The target is a DUF3168 domain-containing protein.

Target sequence: MGRTRFRRKDILKKLTEIFGDVSRNVFVTDRPAANEDTMKDFVVVSLPIGIYDRHAYQDTYCRIEVFVRNRKNGIEATDALETMQQAVIDKFPLSNELFSATTPRLLPGGDDGLGFHCLIIQAKMIIK

Starting nanobody, numbered sequentially along the chain rather than by an antibody scheme: EVQLLESGGGEVQPGGSLRLSCAASGFTFSDYYMSWYRQAPGKQREWVSTIGHKGSTFYAESVKGRFTISRDNAKNTLYLQMSSLRAEDTAVYYCAAVSVNVSGYGNDDEEGYQYWGQGTLVTVKP

Backbone model:
Amino acid sequence: MGRTRFRRKDILKKLTEIFGDVSRNVFVTDRPAANEDTMKDFVVVSLPIGIYDRHAYQDTYCRIEVFVRNRKNGIEATDALETMQQAVIDKFPLSNELFSATTPRLLPGGDDGLGFHCLIIQAKMIIK
Amino acid sequence: EVQLLESGGGEVQPGGSLRLSCAASGFTFSDYYMSWYRQAPGKQREWVSTIGHKGSTFYAESVKGRFTISRDNAKNTLYLQMSSLRAEDTAVYYCAAVSVNVSGYGNDDEEGYQYWGQGTLVTVKP
Repeated sequence: MGRTRFRRKDILKKLTEIFGDVSRNVFVTDRPAANEDTMKDFVVVSLPIGIYDRHAYQDTYCRIEVFVRNRKNGIEATDALETMQQAVIDKFPLSNELFSATTPRLLPGGDDGLGFHCLIIQAKMIIK
Repeated sequence: EVQLLESGGGEVQPGGSLRLSCAASGFTFSDYYMSWYRQAPGKQREWVSTIGHKGSTFYAESVKGRFTISRDNAKNTLYLQMSSLRAEDTAVYYCAAVSVNVSGYGNDDEEGYQYWGQGTLVTVKP
């Protein structure tokens, strides 16, 4: 039998497709290094506990970070951030051919020091 | 040729309801973010609401709880259900579209939209 595990890349690609409905700016694993003046929001999708070449994990977590550009004076755009948070939460439960994901939890985020505030949604994922 | 054609505007009493429609053609509707904007006389055009290609919804604070955006991809049609209408909702309402492949812009960023309709007038009478 050949390789039967889905690669980390395939799961992350599916996550970007799902959460591309929340923001037109979706990044994988790391936030972008450059702050483009036109970018007002973005999402970062990640798998904080890695998926290895072996069957070490059937249960893991996915992380969805939502970022919204600060208002003038560095103040959080609270309503916009909460709206994006809710749009992420409303996608759950997720089920597709690669994984299921449930139980989204809000984790503390904050000022990223680069002109945005973020909120972190982390959900349990079962890889199929 | 891309076309966005709004309809459903009219006169209504305060507290009343209207449903706007925007018929789209000339592009793959299901691949687009769709938005409503409005422009009151003498004012700048302002963002009202956005619906993502898979149904996420976003609202300006001034309309939250009163307006509901929706889409029917089988009919290539965007809707705005407006309720609890107020005098300040009087404006020409515009439909706007942008491909999911355009990046850098937020949902409420007017400059990011590729296509615009001609507008439909909503008047809330005293």

All structures and binding outcomes here are computed rather than measured, so experiments could show something different.

## Trial 1: G104D

The G104D variant is predicted to be a far worse binder than its parent, the starting design. In the parent, G104 of CDR3 hydrogen-bonds through its backbone to target N25 and to the backbone of target M39. With aspartate there, the binder has no reliable placement. Such a close backbone approach may leave little room for a side chain, or need a conformation that glycine adopts most easily. The parent stays.

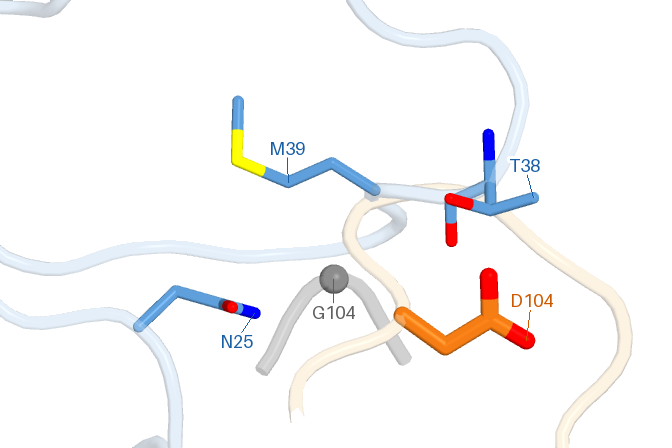
G104D laid onto the parent's pose, with the old side chain gray, the new one orange, and target N25, T38 and M39 blue. In every panel, a dashed line is a polar contact in that particular model; the description keeps to bonds found in a majority of the models.

## Trial 2: S56V and V98W

S56V with V98W yields a binder expected to grip the target far less firmly than the parent. S56 in CDR2 hydrogen-bonds to target D21 and K91, while V98 in CDR3 rests against target R24. Valine removes the serine hydroxyl, and tryptophan adds considerable bulk. Either could be responsible, and the modelled complex is too uncertain to show new contacts. Neither is kept.

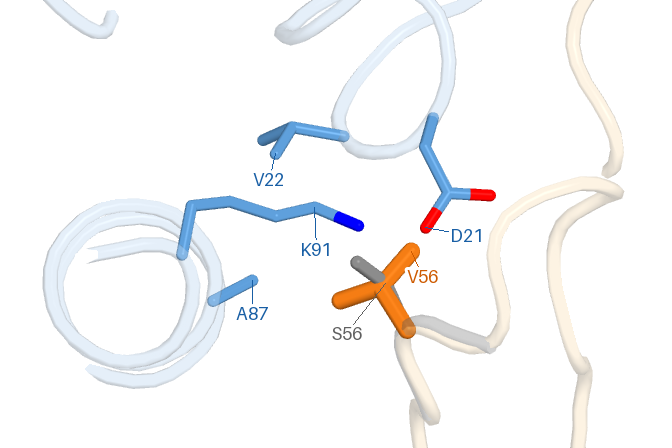
S56V laid onto the parent's pose, beside target D21, V22, A87 and K91.

## Trial 3: S56Y and V98Q

For the S56Y and V98Q mutant, predicted binding is greatly diminished. No dependable pose emerges. Tyrosine retains a hydroxyl but probably holds it too far out to replace serine's bonds to target D21 and K91. Glutamine puts a longer, polar group where valine meets target R24. The effects cannot be separated, and the parent stays.

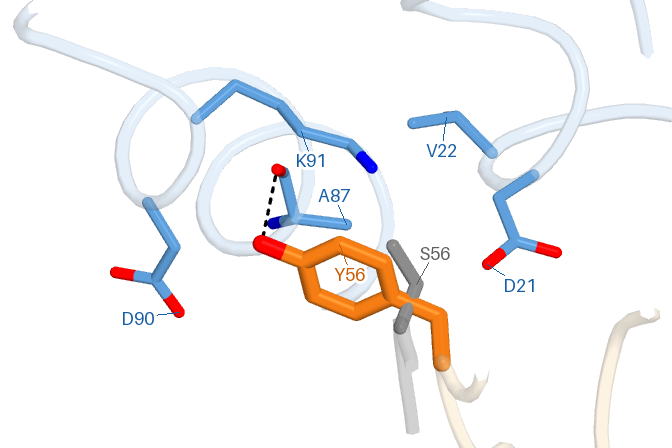
S56Y with target D21, V22, A87, D90 and K91.

## Trial 4: G104F and Y105W

The bottom line on G104F with Y105W is much poorer predicted binding. In the parent, Y105 lies against target T38 and bonds through its backbone to target R24, next to the binder's G104 contacts. Enlarging both CDR3 residues plausibly pushes the loop off this surface, although the variant's placement is too uncertain to confirm it. Both are dropped.

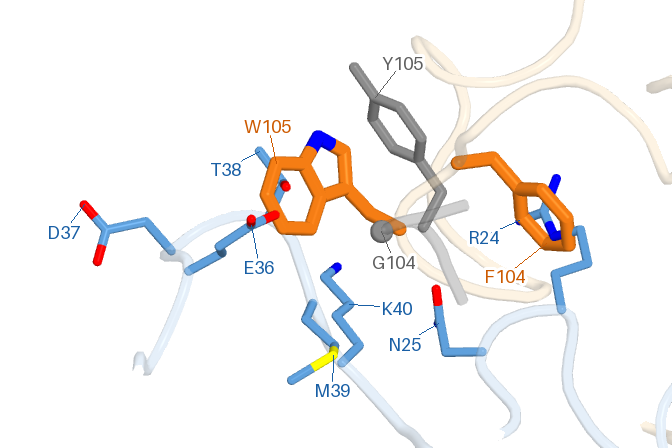
G104F and Y105W on the parent's pose, near target R24, N25 and E36 through K40.

## Trial 5: G52N and G104N

G52N with G104N is predicted to leave the binder far less able to bind the target. G52 in CDR2 only grazes target D21, but it adjoins the binder's residues 53 to 56, which all bond to that aspartate. A side chain might disturb this loop, though losing the binder's G104 could suffice alone. The variant has no trustworthy pose, and both glycines stay.

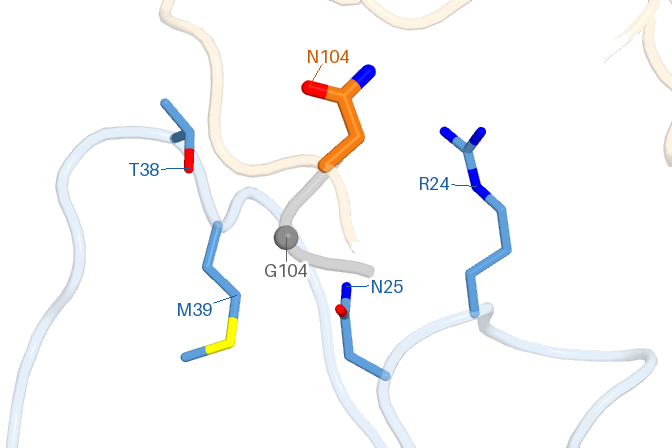
G104N on the parent's pose, with target R24, N25, T38 and M39.

## Trial 6: H53F and V98T

Against this target, the H53F and V98T variant is modelled as a far worse binder than the parent. H53 in CDR2 touches target G20 and D21 and makes a backbone hydrogen bond to the latter. Phenylalanine lacks histidine's polar ring nitrogens, while threonine adds polarity where the binder's V98 meets target R24. Without a reliable complex, the cause remains open. The parent stays.

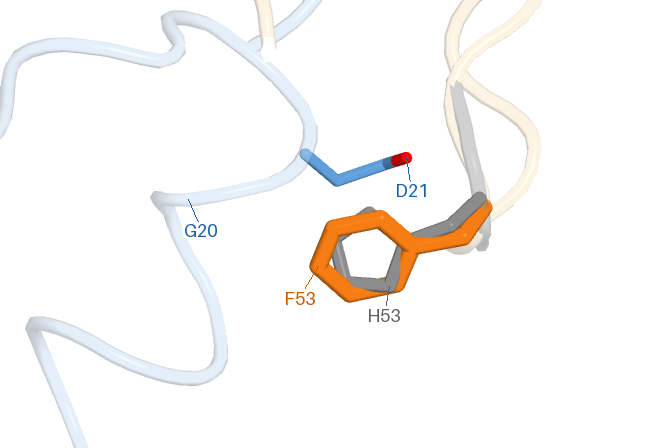
H53F on the parent's pose, next to target G20 and D21.

## Trial 7: G104I

G104I yields a binder predicted to hold the target far less firmly than the parent. The glycine's backbone bonds to target N25 and M39 give way to an unresolved interface. Hydrophobic isoleucine and charged aspartate both fare badly as single substitutions, which suggests that the difficulty is having a side chain here at all. Glycine stays.

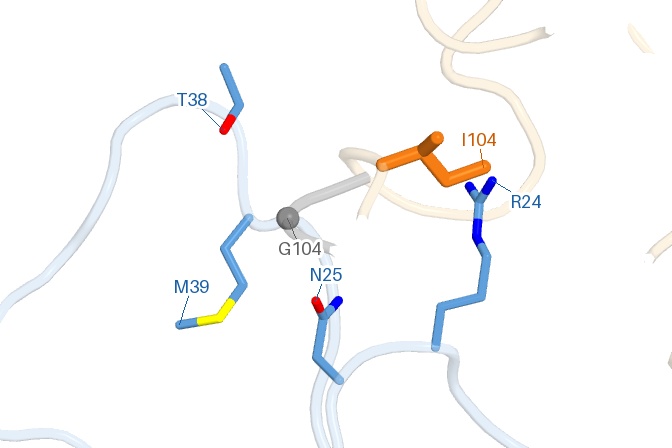
G104I on the parent's pose, beside target R24, N25, T38 and M39.

## Trial 8: Y33F

For mutant Y33F, predicted binding is greatly enhanced. Y33 in CDR1 sits against target D21 and R24 and hydrogen-bonds to the backbone of target G20 and D21. Phenylalanine keeps the packing and gives up those bonds. CDR3 also adjusts: its backbone bonding to target R24 moves from Y105 and G106 to V102, and its S103 now touches target N25.

A partly buried hydroxyl must repay the cost of shedding water, and this one may not. Removing it could also let the loops settle differently; the contacts alone do not explain the size of the gain. The Y33F variant becomes the parent.

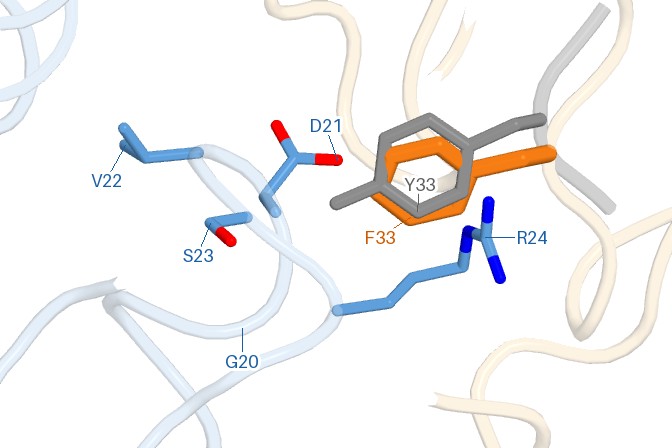
Y33F with target G20, D21, V22, S23 and R24.

## Trial 9: F58M and G104D

The net result of F58M with G104D is poorer predicted binding. In CDR2, methionine reaches the same target residues as phenylalanine: V22, T83 and A87. The binder's D104 keeps a backbone bond that the current parent makes to target T38, but loses those to target N25 and M39.

Nearby, binder S103 and Y105 also lose contact with target N25. New contacts from binder F33 to target V22, binder Y59 to target T83 and binder Y105 to target R24 apparently do not compensate. Trial 1 makes G104D the likelier cause, although a pose survives here and F58M is not isolated. Neither is kept.

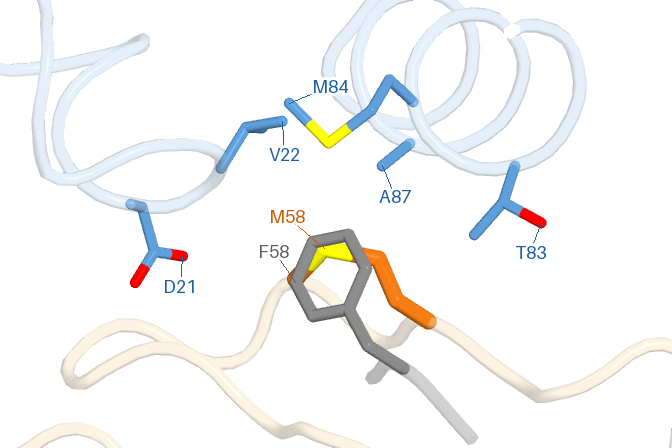
F58M with target D21, V22, T83, M84 and A87.

## Trial 10: K54L and V100Y

K54L with V100Y is expected to leave the binder better able to bind the target. In CDR2, L54 retains lysine's contacts with target D21 and adds packing against target I18 and a backbone bond to target K91. Leucine plausibly suits the hydrophobic isoleucine, and it removes a positive charge near the target's lysine.

Position 100 in CDR3 only skims target R24 before and after. Binder S103 loses its contact with target N25, and binder G104 its bonds to target T38 and M39. The contacts point toward L54, but the pair does not isolate it. Both substitutions pass into the new parent.

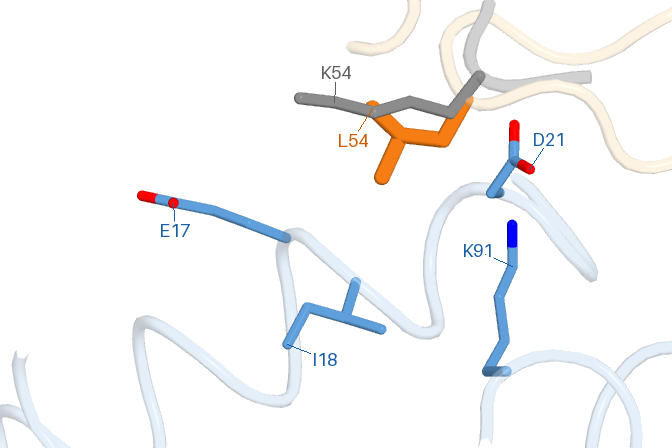
K54L with target E17, I18, D21 and K91.

## Trial 11: Y100K and S103K

The Y100K and S103K variant is computed to be a better binder than the parent. In CDR3, S103 hardly reaches target R24 and N25, whereas K103 hydrogen-bonds to the backbone of target R24 and V26 and lies against target F27. Lysine seems suited to this spot, offering an amine for backbone carbonyls and a long hydrocarbon stem for the ring.

Binder G104 regains its bonds to target T38 and M39, and binder Y105 settles against target T38. The binder's K100 remains peripheral, though its share of the gain is unknown. Both lysines are carried forward.

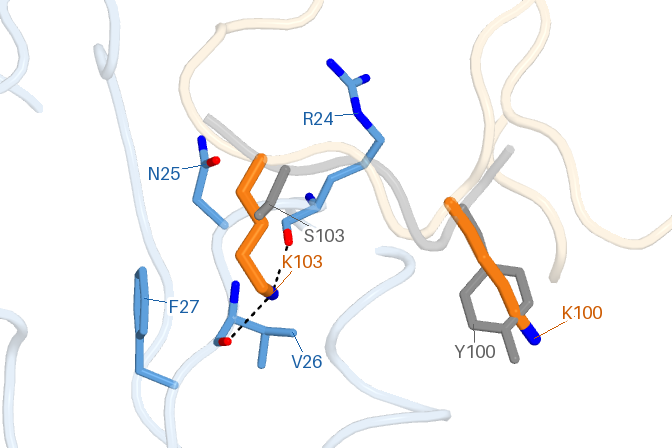
S103K and Y100K with target R24, N25, V26 and F27.

## Trial 12: G52N and F58V

G52N with F58V yields a binder expected to grip the target much less firmly than the parent. Valine is probably too short to cover target V22, T83 and A87 as the binder's F58 does, and asparagine may crowd CDR2 near target D21. The variant cannot be placed reliably, so both explanations are tentative. The parent stays.

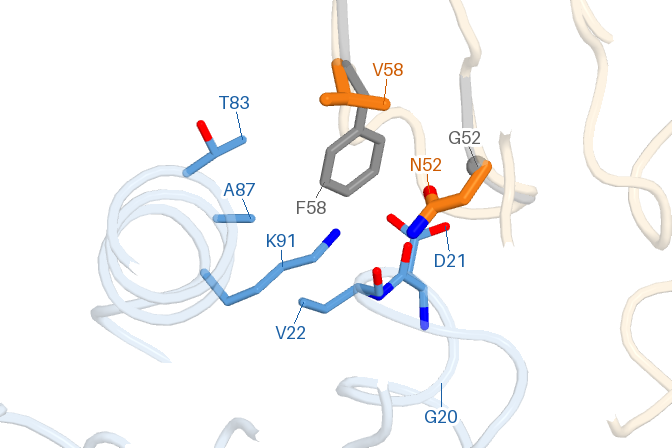
F58V and G52N on the parent's pose, with target G20, D21, V22, T83, A87 and K91.

## Trial 13: L54H

For mutant L54H, modelled binding is diminished. Histidine preserves this CDR2 position's backbone bonds to target D21 and K91 and still touches the aspartate, but the contact with target I18 disappears. This single substitution supports the inference that leucine's hydrophobic packing matters. Leucine stays.

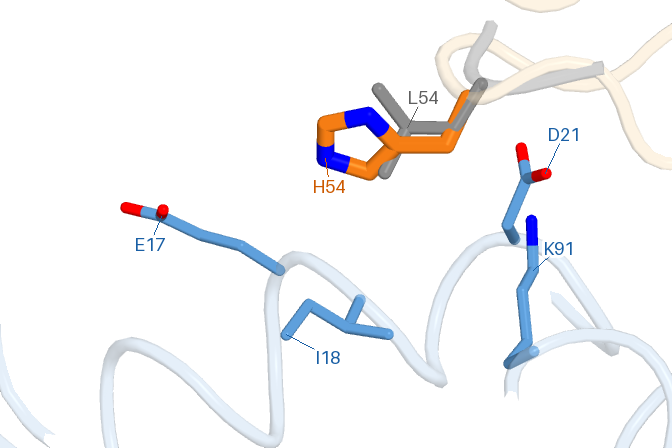
L54H with target E17, I18, D21 and K91.

## Trial 14: F33V

The bottom line on F33V is poorer predicted binding. The CDR1 phenylalanine spans target D21 and R24, while valine reaches only the arginine. Alongside trial 8, this suggests that the position benefits from a nonpolar side chain large enough to meet both. Phenylalanine stays.

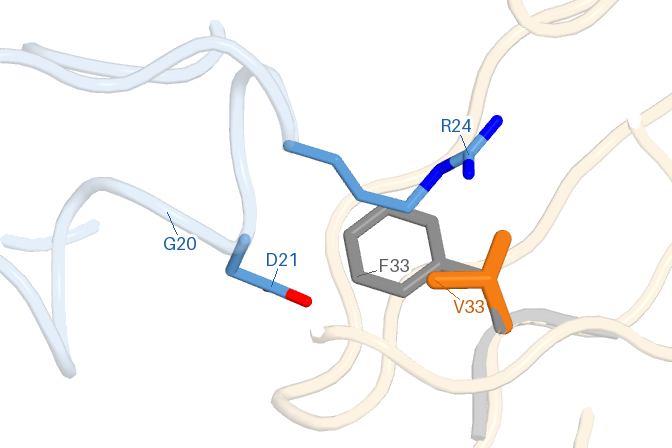
F33V with target G20, D21 and R24.

## Trial 15: S56K and G104Y

S56K with G104Y is predicted to leave the binder far less able to engage the target. Lysine could in principle pair with target D21, but it is much longer than serine and brings a like charge toward target K91. Tyrosine adds a ring where the CDR3 backbone meets target N25, T38 and M39. No credible pose is available to show either effect, and both substitutions are dropped.

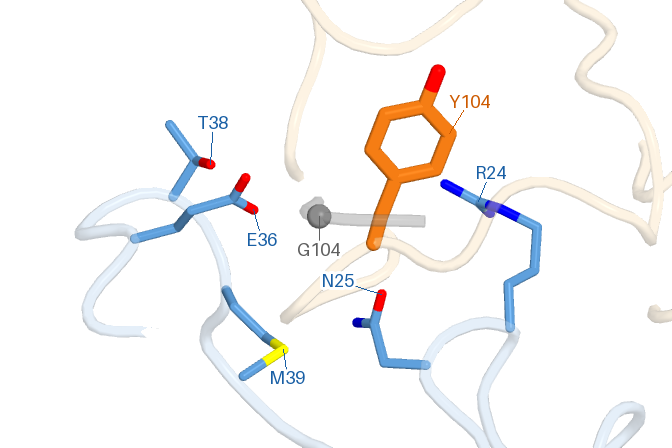
G104Y on the parent's pose, near target R24, N25, E36, T38 and M39.

## Trial 16: G52K and G104N

The G52K and G104N variant is modelled as a far worse binder than the parent. It replaces a CDR2 glycine beside target D21 and the CDR3 glycine that bonds to target N25, T38 and M39. Crowding or altered loop shape is plausible at either site, but the new contacts cannot be established. The parent stays.

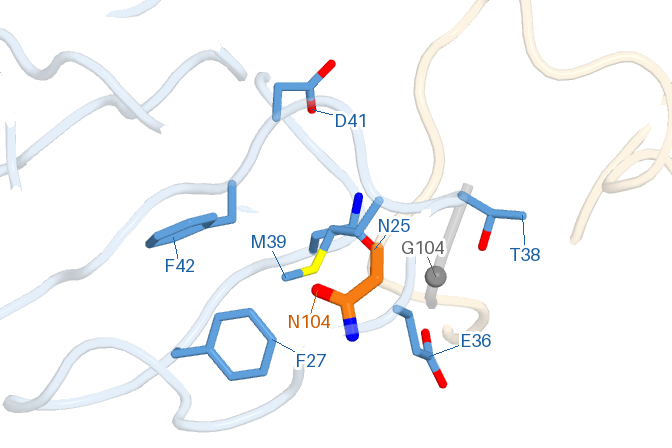
G104N on the parent's pose, among target residues including N25, F27, T38 and M39.

## The resulting design

The best design in the series comes from trial 11 and carries Y33F, K54L, V100K and S103K relative to the start. It is predicted to bind far better than the starting nanobody, and its interface is modelled with confidence.

Final sequence: EVQLLESGGGEVQPGGSLRLSCAASGFTFSDYFMSWYRQAPGKQREWVSTIGHLGSTFYAESVKGRFTISRDNAKNTLYLQMSSLRAEDTAVYYCAAVSKNVKGYGNDDEEGYQYWGQGTLVTVKP

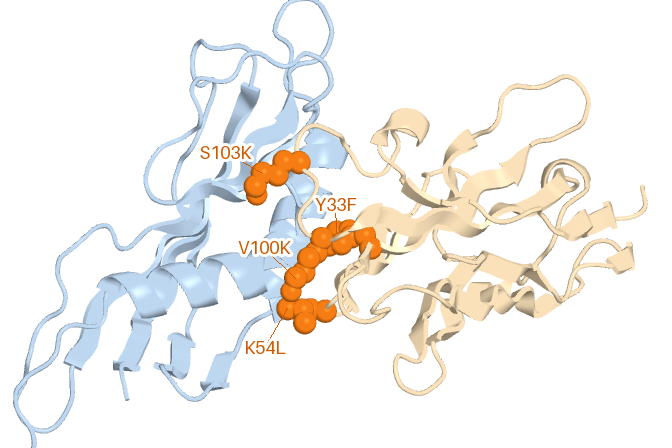
The final complex, with the target pale blue, the binder pale orange and side chains that differ from the start as orange spheres.

## What this target wants from a binder

The predictions favor a CDR2 that surrounds the target's helical D21 with hydrogen bonds from binder residues 53 to 56. The preferred loop has a small hydroxyl at S56 between target D21 and K91, a hydrophobic L54 against target I18, and a broad F58 across target V22, T83 and A87. In CDR1, phenylalanine at 33 covers target D21 and R24 and ranks above both tyrosine and valine.

In CDR3, they favor close backbone contact from residues 102 to 105 with the target's loop residues R24, N25, T38 and M39, with glycine at 104. The binder's long, positive K103 reaches the target backbone and F27, although its gain comes paired with K100. Binder V98 rests on target R24, and binder D108 and D109 form salt bridges with target K40. Framework E61 remains near the like-charged target D79, a possible but untested liability.

The predictions argue most directly against adding a side chain at binder position 104, shrinking F33 or putting a polar residue at 54. Replacing the binder's G52, H53, S56, F58, V98 or Y105 also accompanies poorer predicted binding, but only in paired substitutions, so the need for each is less certain.